Student: The target is the ribonuclease VapC from a Gemmatimonadota bacterium, and the design is a 68-residue minibinder.

The target sequence is: MRRCRSSASRTESGLAGPPTTWRASTTGSSPTVSKRAGRGGREPGGRSAVAAEIFVDTSAWFPLAVRGDRAHGAVAEALRERIRRGARVVTTNLVVAETHALLLRRTTRAAALAFVAHVGRPPNVLLYSTPELEAQAVTDWLERYDDQNFSFTDAVSFAGMAERGITDALTLDGHFAAAGFRVVP

The starting binder is: MTEEEFERAVFHIFLMVEQGLVSPELAKKFEKFYDRLEKEGDKIPFSELVKEIKELKKESDKEYEENK

Co-folded model of the target and the binder:
């Protein structure tokens, strides 16, 4: 389908909507994980201040930013449901860097710039990793879960979530459930 | 407005809509614009597209300021 003038239509595979197939290849290698991470999930519709925040990772940001991604509809619907219930989006600078690099490779420079500008706007919460948070990520996640191949970005996300009391993640990455967080969709 | 600036504006409003940060009325206007862009975009003069996105951005900025 031809699209006018947007740089998505001028860039190969850079239509803002369509790089659907990359999604399966980038997230499909999550390890099979046991339910040994014993965190207490909460029912959707969060009634506590904790349930009012939802962490969003790269595997959710990308399909949100790409209308043609197979997961776009499900991820967008899950996000809107949580926003309707008053949720505030939280992510980290490491997730932003990872998502920007992915958008730059798979879509257009303009889309990647728009994402960075968007994610930094209120009411979104952008957590910056600190040496202290990163040390917690290493100790409490990377070292503690010796049967999981958590990335450093995942571990910092988990540490940030734990510090803020965030129990829910908008993510397609099985590692969040393995770490004991409630995942949506 | 350059084509890159246009694409950024479109994408920014798209993300606002997907995050539920605009009114339902503005979301409907944007979705109609976006569907036209996808289906017929290469047949629409760029100046017309720029005019539409500028109006959508103006409305989006107004809603954002009113909700601060």

Where is the site?

Tutor: It is a mostly helical surface. The target's L64, A65, A111, F115 and H118 lie there, with R67, R80, R109 and R121 around them, and the binder presents its first helix to it. Every structure and binding effect here is computed by a predictive model, not measured. Each mutant is compared with the parent, the best design so far.

Student: What do the binder swaps E3->Y and G41->E, in helices 1 and 2, do together?

Tutor: They are expected to reduce affinity sharply, leaving no reliable pose. Both original residues only graze the target's R5, so contacts explain little, and neither swap can be singled out.

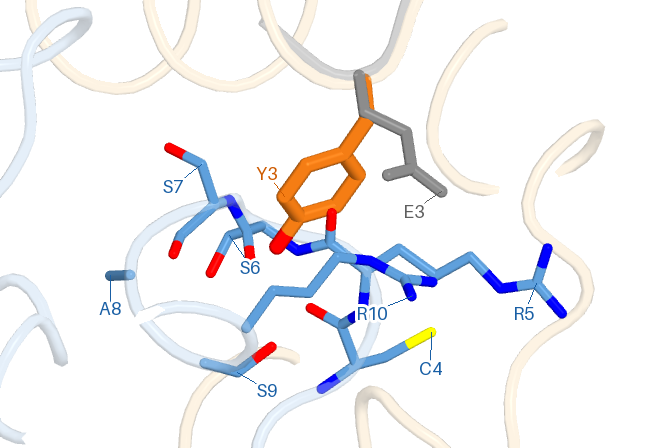
E3->Y is shown near the target's C4, R5 and S6, with the old side chain gray, the new one orange and target residues blue. Each close-up shows one of several predicted models, with close polar atoms joined by dashes; a bond that most other predictions lack is treated as absent in the text.

Student: And H12->F, in helix 1?

Tutor: This is expected to reduce affinity greatly. H12 rests against the target's H118 and R121 and hydrogen-bonds to R121. Phenylalanine is bulkier and cannot make that bond, and either difference might explain why no convincing pose emerges.

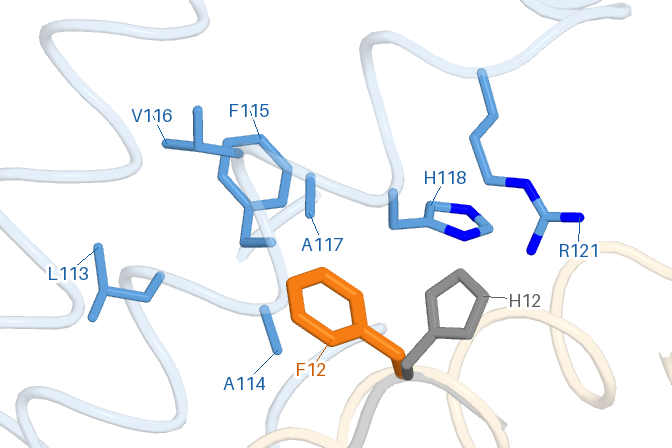
H12->F is shown with the target's A114, H118 and R121.

Student: What about F46->Y, in helix 3?

Tutor: It is expected to enhance affinity, so this mutant becomes the parent. F46 lies against the target's R5, while Y46 has no consistent partner. The pose shifts and the binder's E18 gains contact with the target's L64, so the benefit may be indirect.

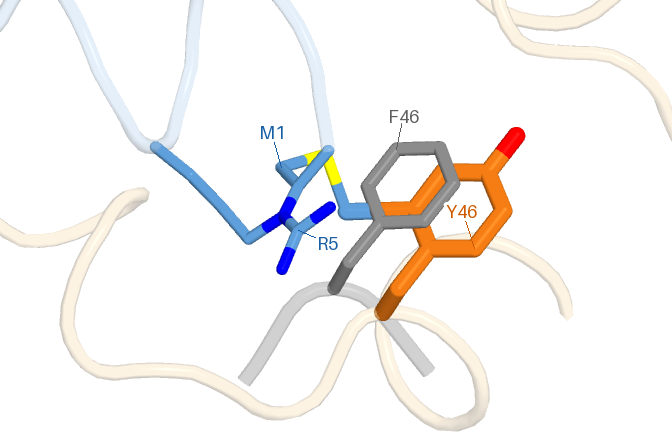
F46->Y is shown with the target's M1 and R5.

Student: How does E38->D, in helix 2, fare?

Tutor: It is expected to reduce affinity severely. E38 only brushes the target's L15. The shorter aspartate forms a salt bridge with the target's R23, outside the main site, and the binder shifts. These contacts don't explain the loss, but a new salt bridge evidently guarantees nothing.

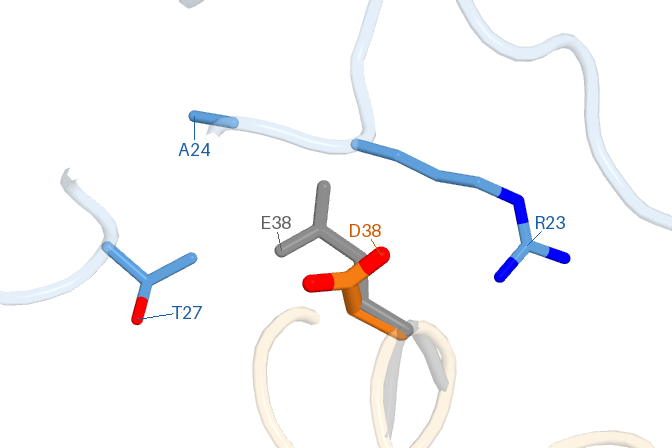
E38->D is shown with the target's R23, A24 and T27.

Student: Suppose E4->L in helix 1 comes with Y64->W in helix 3.

Tutor: The pair is expected to reduce affinity heavily, with no dependable pose. E4 forms a salt bridge with the target's R109, which leucine cannot do. Y64 lies against the target's R121 and hydrogen-bonds to the P122 backbone. This mutant alone cannot apportion the blame.

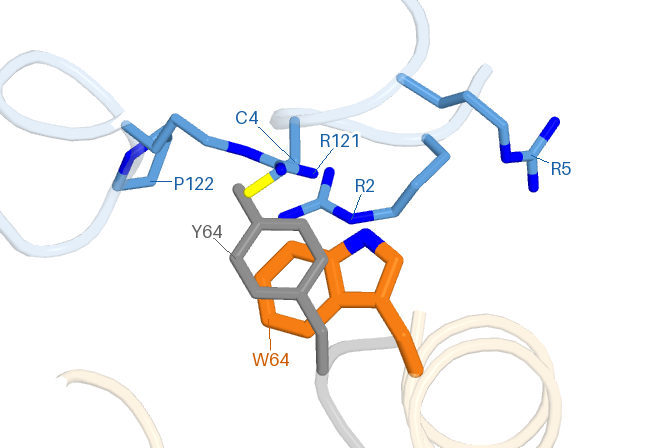
Y64->W is shown with the target's R121 and P122.

Student: What happens with E18->K, late in helix 1?

Tutor: The charge reversal is expected to reduce affinity drastically. E18 touches the target's L64, hydrogen-bonds to H72 and forms salt bridges with both R67 and R80. Lysine presumably turns that attraction into repulsion, and the model cannot place the binder with confidence.

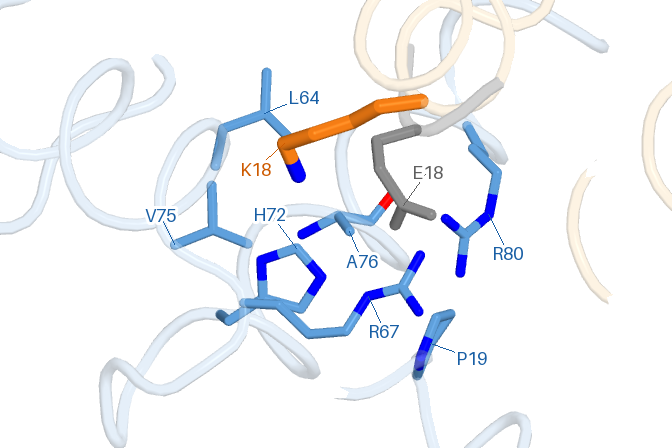
E18->K is shown with the target's L64, R67, H72 and R80.

Student: And L15->F in helix 1 with L37->I in helix 2?

Tutor: Together they are expected to reduce affinity by a wide margin. The binder's L15 nestles against the target's A65, F115 and H118. Phenylalanine keeps these and adds A114, but the pose shifts and the binder's H12 stops resting on H118. Position 37 trades the target's C4 for a glancing touch on R3. Crowding by the ring is plausible, though untested on its own.

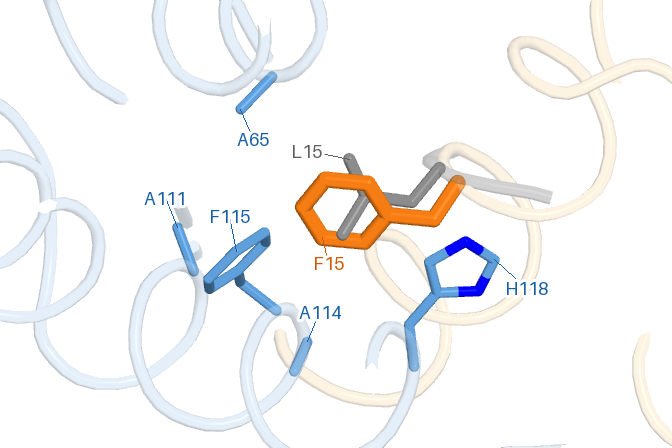
L15->F is shown with the target's A65, A114, F115 and H118.

Student: What of E4->Y and R8->F, both in helix 1?

Tutor: They are expected to reduce affinity strongly. Y4 gives up the salt bridge to the target's R109 and lies on A111. R8 runs along the target's A110 and L113, whereas F8 sits on A65, A114, F115 and H118. The binder docks differently, with F8 taking the patch its own L15 normally fills.

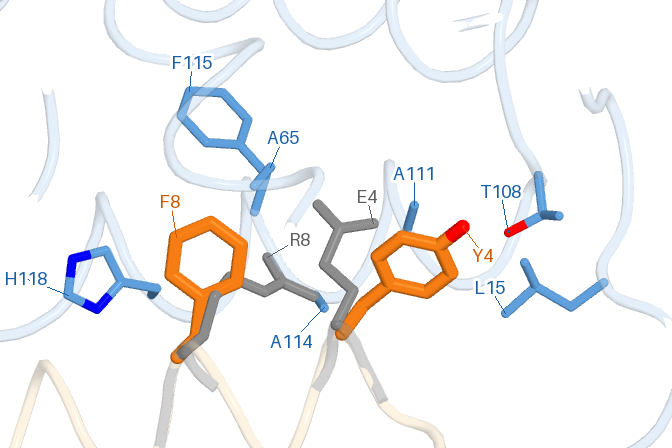
E4->Y and R8->F are shown with the target's A65, A111, F115 and H118.

Student: How about F6->V with Q19->E, in the same helix?

Tutor: This pair is expected to reduce affinity sharply, and no credible pose remains. F6 has no regular target contact, though it may support the binder's fold. Q19 touches the target's L79 and hydrogen-bonds to H118 and N124. Glutamate adds a charge and lacks the amide's hydrogen-bond donor, but either swap could be responsible.

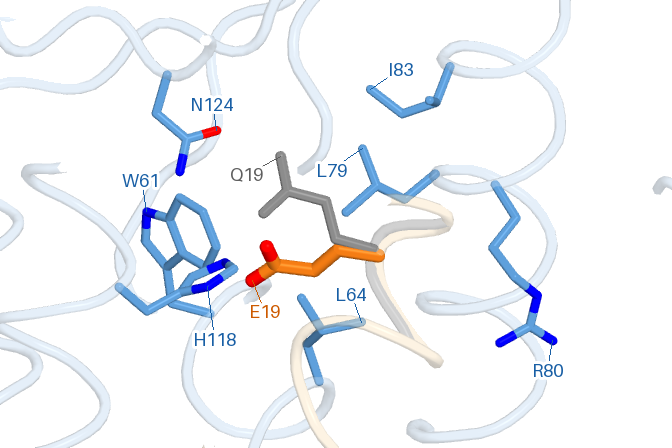
Q19->E is shown with the target's L79, H118 and N124.

Student: What does R8->Q do alone?

Tutor: It is expected to reduce affinity greatly, with the pose left uncertain. R8 contacts the target's A110 and L113 without a salt bridge, so its long aliphatic stem may be what matters, and glutamine is shorter. An effect of the lost charge remains possible.

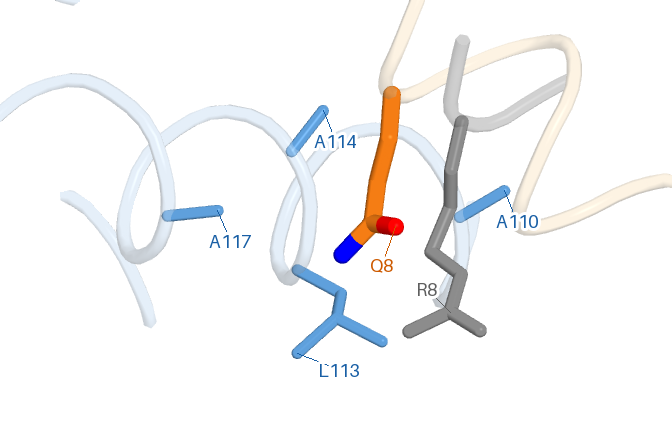
R8->Q is shown with the target's A110, L113 and A114.

Student: And Q19->M with L21->M, in the following loop?

Tutor: They are expected to reduce affinity severely, again without a trustworthy pose. Methionine cannot reproduce Q19's hydrogen bonds to the target's H118 and N124, and it may fit P123 less well than the branched L21. Both mutants lacking Q19 fare poorly, though each carries a second swap.

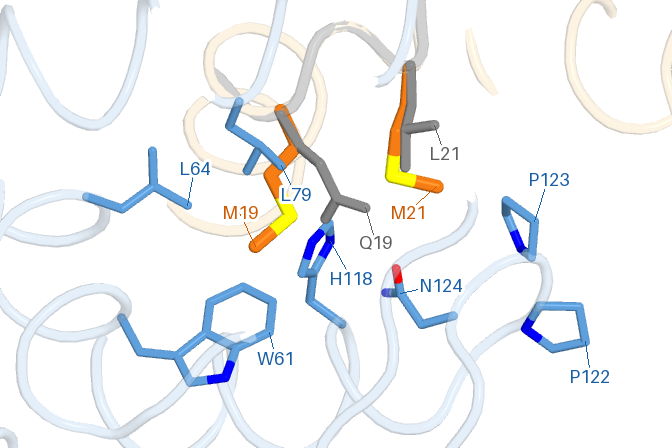
Q19->M and L21->M are shown with the target's L79, H118, P123 and N124.

Student: What about H12->Q?

Tutor: It is expected to leave affinity about the same, and the parent stays. In a shifted pose, Q12 touches the target's A114 instead of H118 and R121. The hydrogen bond to R121 therefore seems dispensable, and phenylalanine's trouble is more likely its bulk or nonpolar character.

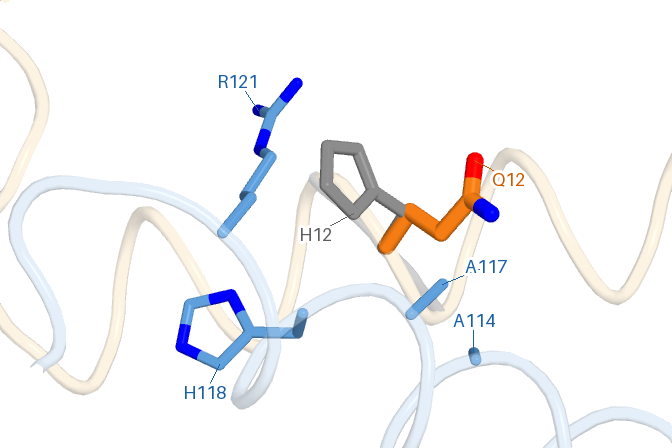
H12->Q is shown with the target's A114, H118 and R121.

Student: And E7->I in helix 1, combined with Y64->W?

Tutor: Affinity is expected to be essentially unchanged, so neither is kept. The pose shifts, and I7 retains the target's A110 but loses the hydrogen bond to T108. W64 keeps R121 and the backbone bond to P122, and adds packing on that proline. Tryptophan is tolerated here, which points to E4->L as the likelier cause of the earlier loss.

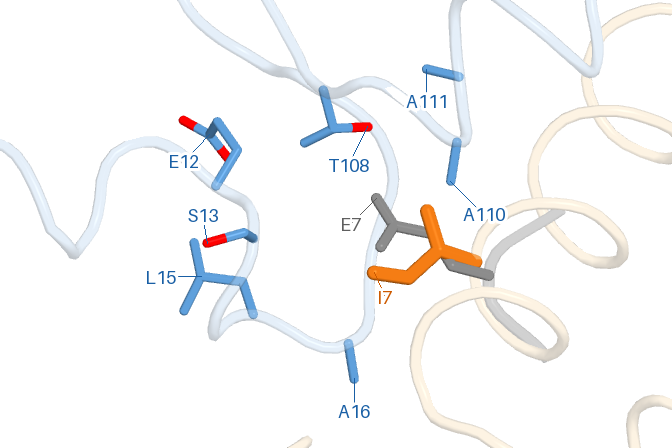
E7->I is shown with the target's T108, A110 and A111.

Student: What do F14->N in helix 1 and E31->Y in helix 2 give?

Tutor: They are expected to enhance affinity, and both join Y46 in the new parent. F14 lies against the target's A65, R67 and H72, while the smaller N14 hydrogen-bonds to R67. Y31 replaces a salt bridge to R67 with packing against it. The pose shifts, and the binder's E18 also reaches the target's A76. Arginine suits both polar and aromatic partners, which may explain the gain, but the credit is shared.

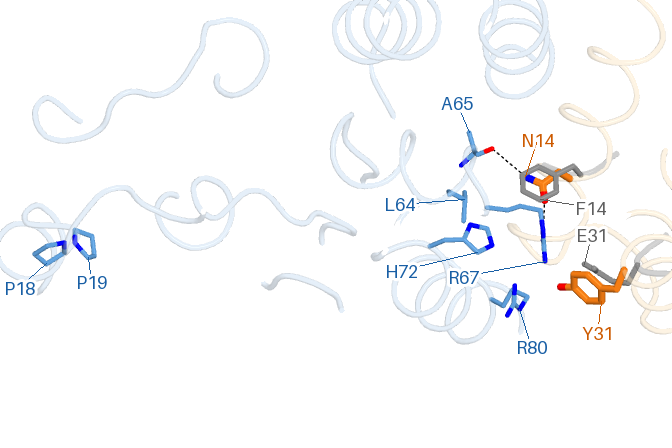
F14->N and E31->Y are shown with the target's A65, R67 and H72.

Student: How does G20->Y, in the loop after helix 1, compare?

Tutor: It is expected to reduce affinity. G20 just skims the target's R80 and I83, whereas tyrosine lies against both and hydrogen-bonds to R84. But the binder shifts. Despite new contacts from its E4 and N14, its M16 leaves the target's H118, and its E18 loses L64 and the hydrogen bond to H72. The gains apparently don't cover those losses.

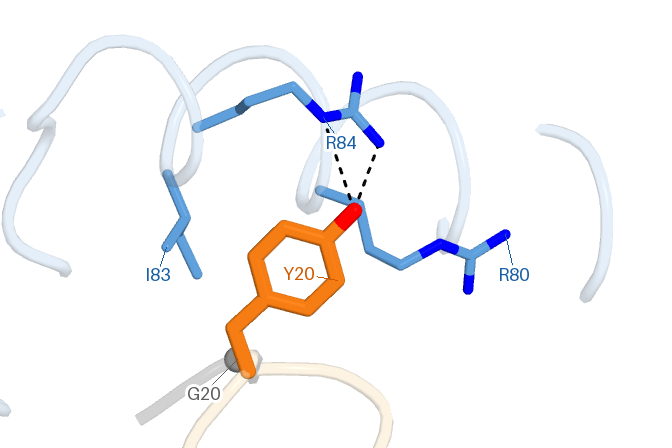
G20->Y is shown with the target's R80, I83 and R84.

Student: And G20->A?

Tutor: This is expected to reduce affinity sharply. Alanine hardly reaches the target's I83. The binder's N14 gains a hydrogen bond to the target's L64 backbone, but M16, E18 and Q19 lose packing on the target's H118, L64 and L79, respectively. Since a small side chain also hurts, the turn probably needs a backbone shape that glycine adopts most easily.

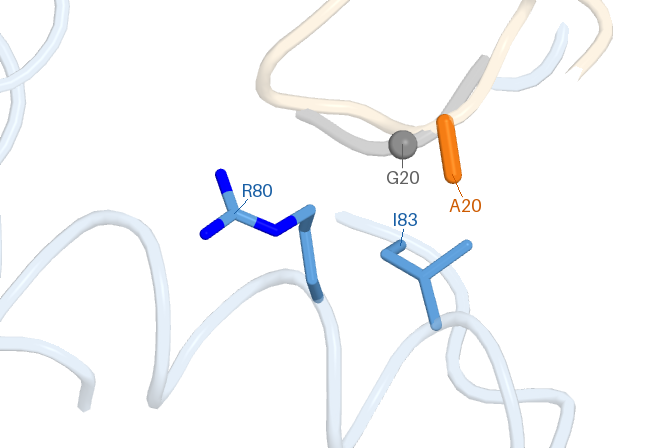
G20->A is shown with the target's R80 and I83.

Student: What about L21->E?

Tutor: The swap is expected to reduce affinity. L21 sits against the target's P123, while glutamate only grazes P123, H118 and R121. As the pose shifts, the binder's N14 and Q19 gain contacts, but its M16 and E18 lose the target's H118 and L64. The proline seems to prefer a nonpolar neighbor.

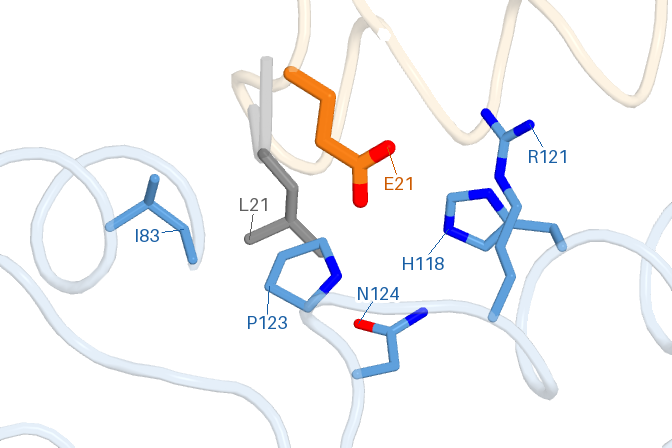
L21->E is shown with the target's H118, R121 and P123.

Student: And F11->D, in helix 1?

Tutor: It is expected to reduce affinity drastically, with no reliable pose. F11 covers the target's A111. Aspartate removes the ring and puts a charge against a nonpolar surface, probably at the cost of shedding water without finding a partner.

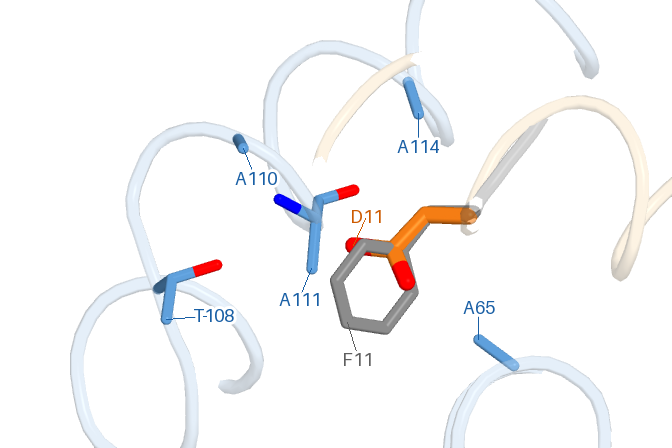
F11->D is shown with the target's A65, A111 and A114.

Student: Which design is best overall?

Tutor: The one carrying F46->Y, F14->N and E31->Y. Its interface is confidently modelled, and it is expected to bind far better than the start.

Its sequence is: MTEEEFERAVFHINLMVEQGLVSPELAKKFYKFYDRLEKEGDKIPYSELVKEIKELKKESDKEYEENK

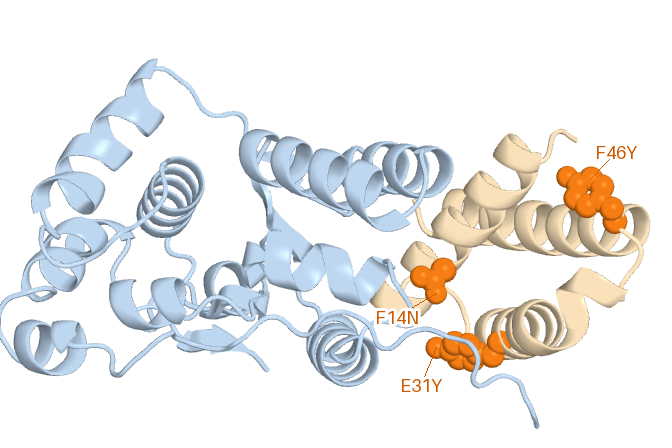
The whole final complex is shown with the target pale blue, the binder pale orange and the side chains at 14, 31 and 46 as orange spheres.

Student: So what does this target want from a binder?

Tutor: The predictions favor a first helix with nonpolar contacts in the middle and acids toward its ends. The binder's F11 covers the target's A111, its L15 fits against A65, F115 and H118, and its long R8 lies along L113. Glutamate at 18 pairs with the target's R67 and R80. Glutamate at 4 for R109 and glutamine at 19 for H118 and N124 also look useful, though, like L15, they are only tested in double swaps.

Beyond that, the predictions favor N14 and Y31 together around the target's R67, tyrosine at 46, glycine at 20 and leucine at 21. Position 12 accepts histidine or glutamine. They argue against a positive charge at 18, acids at 11 or 21, phenylalanine at 12, shortening R8 or E38, and extra contacts that pull the first helix out of place.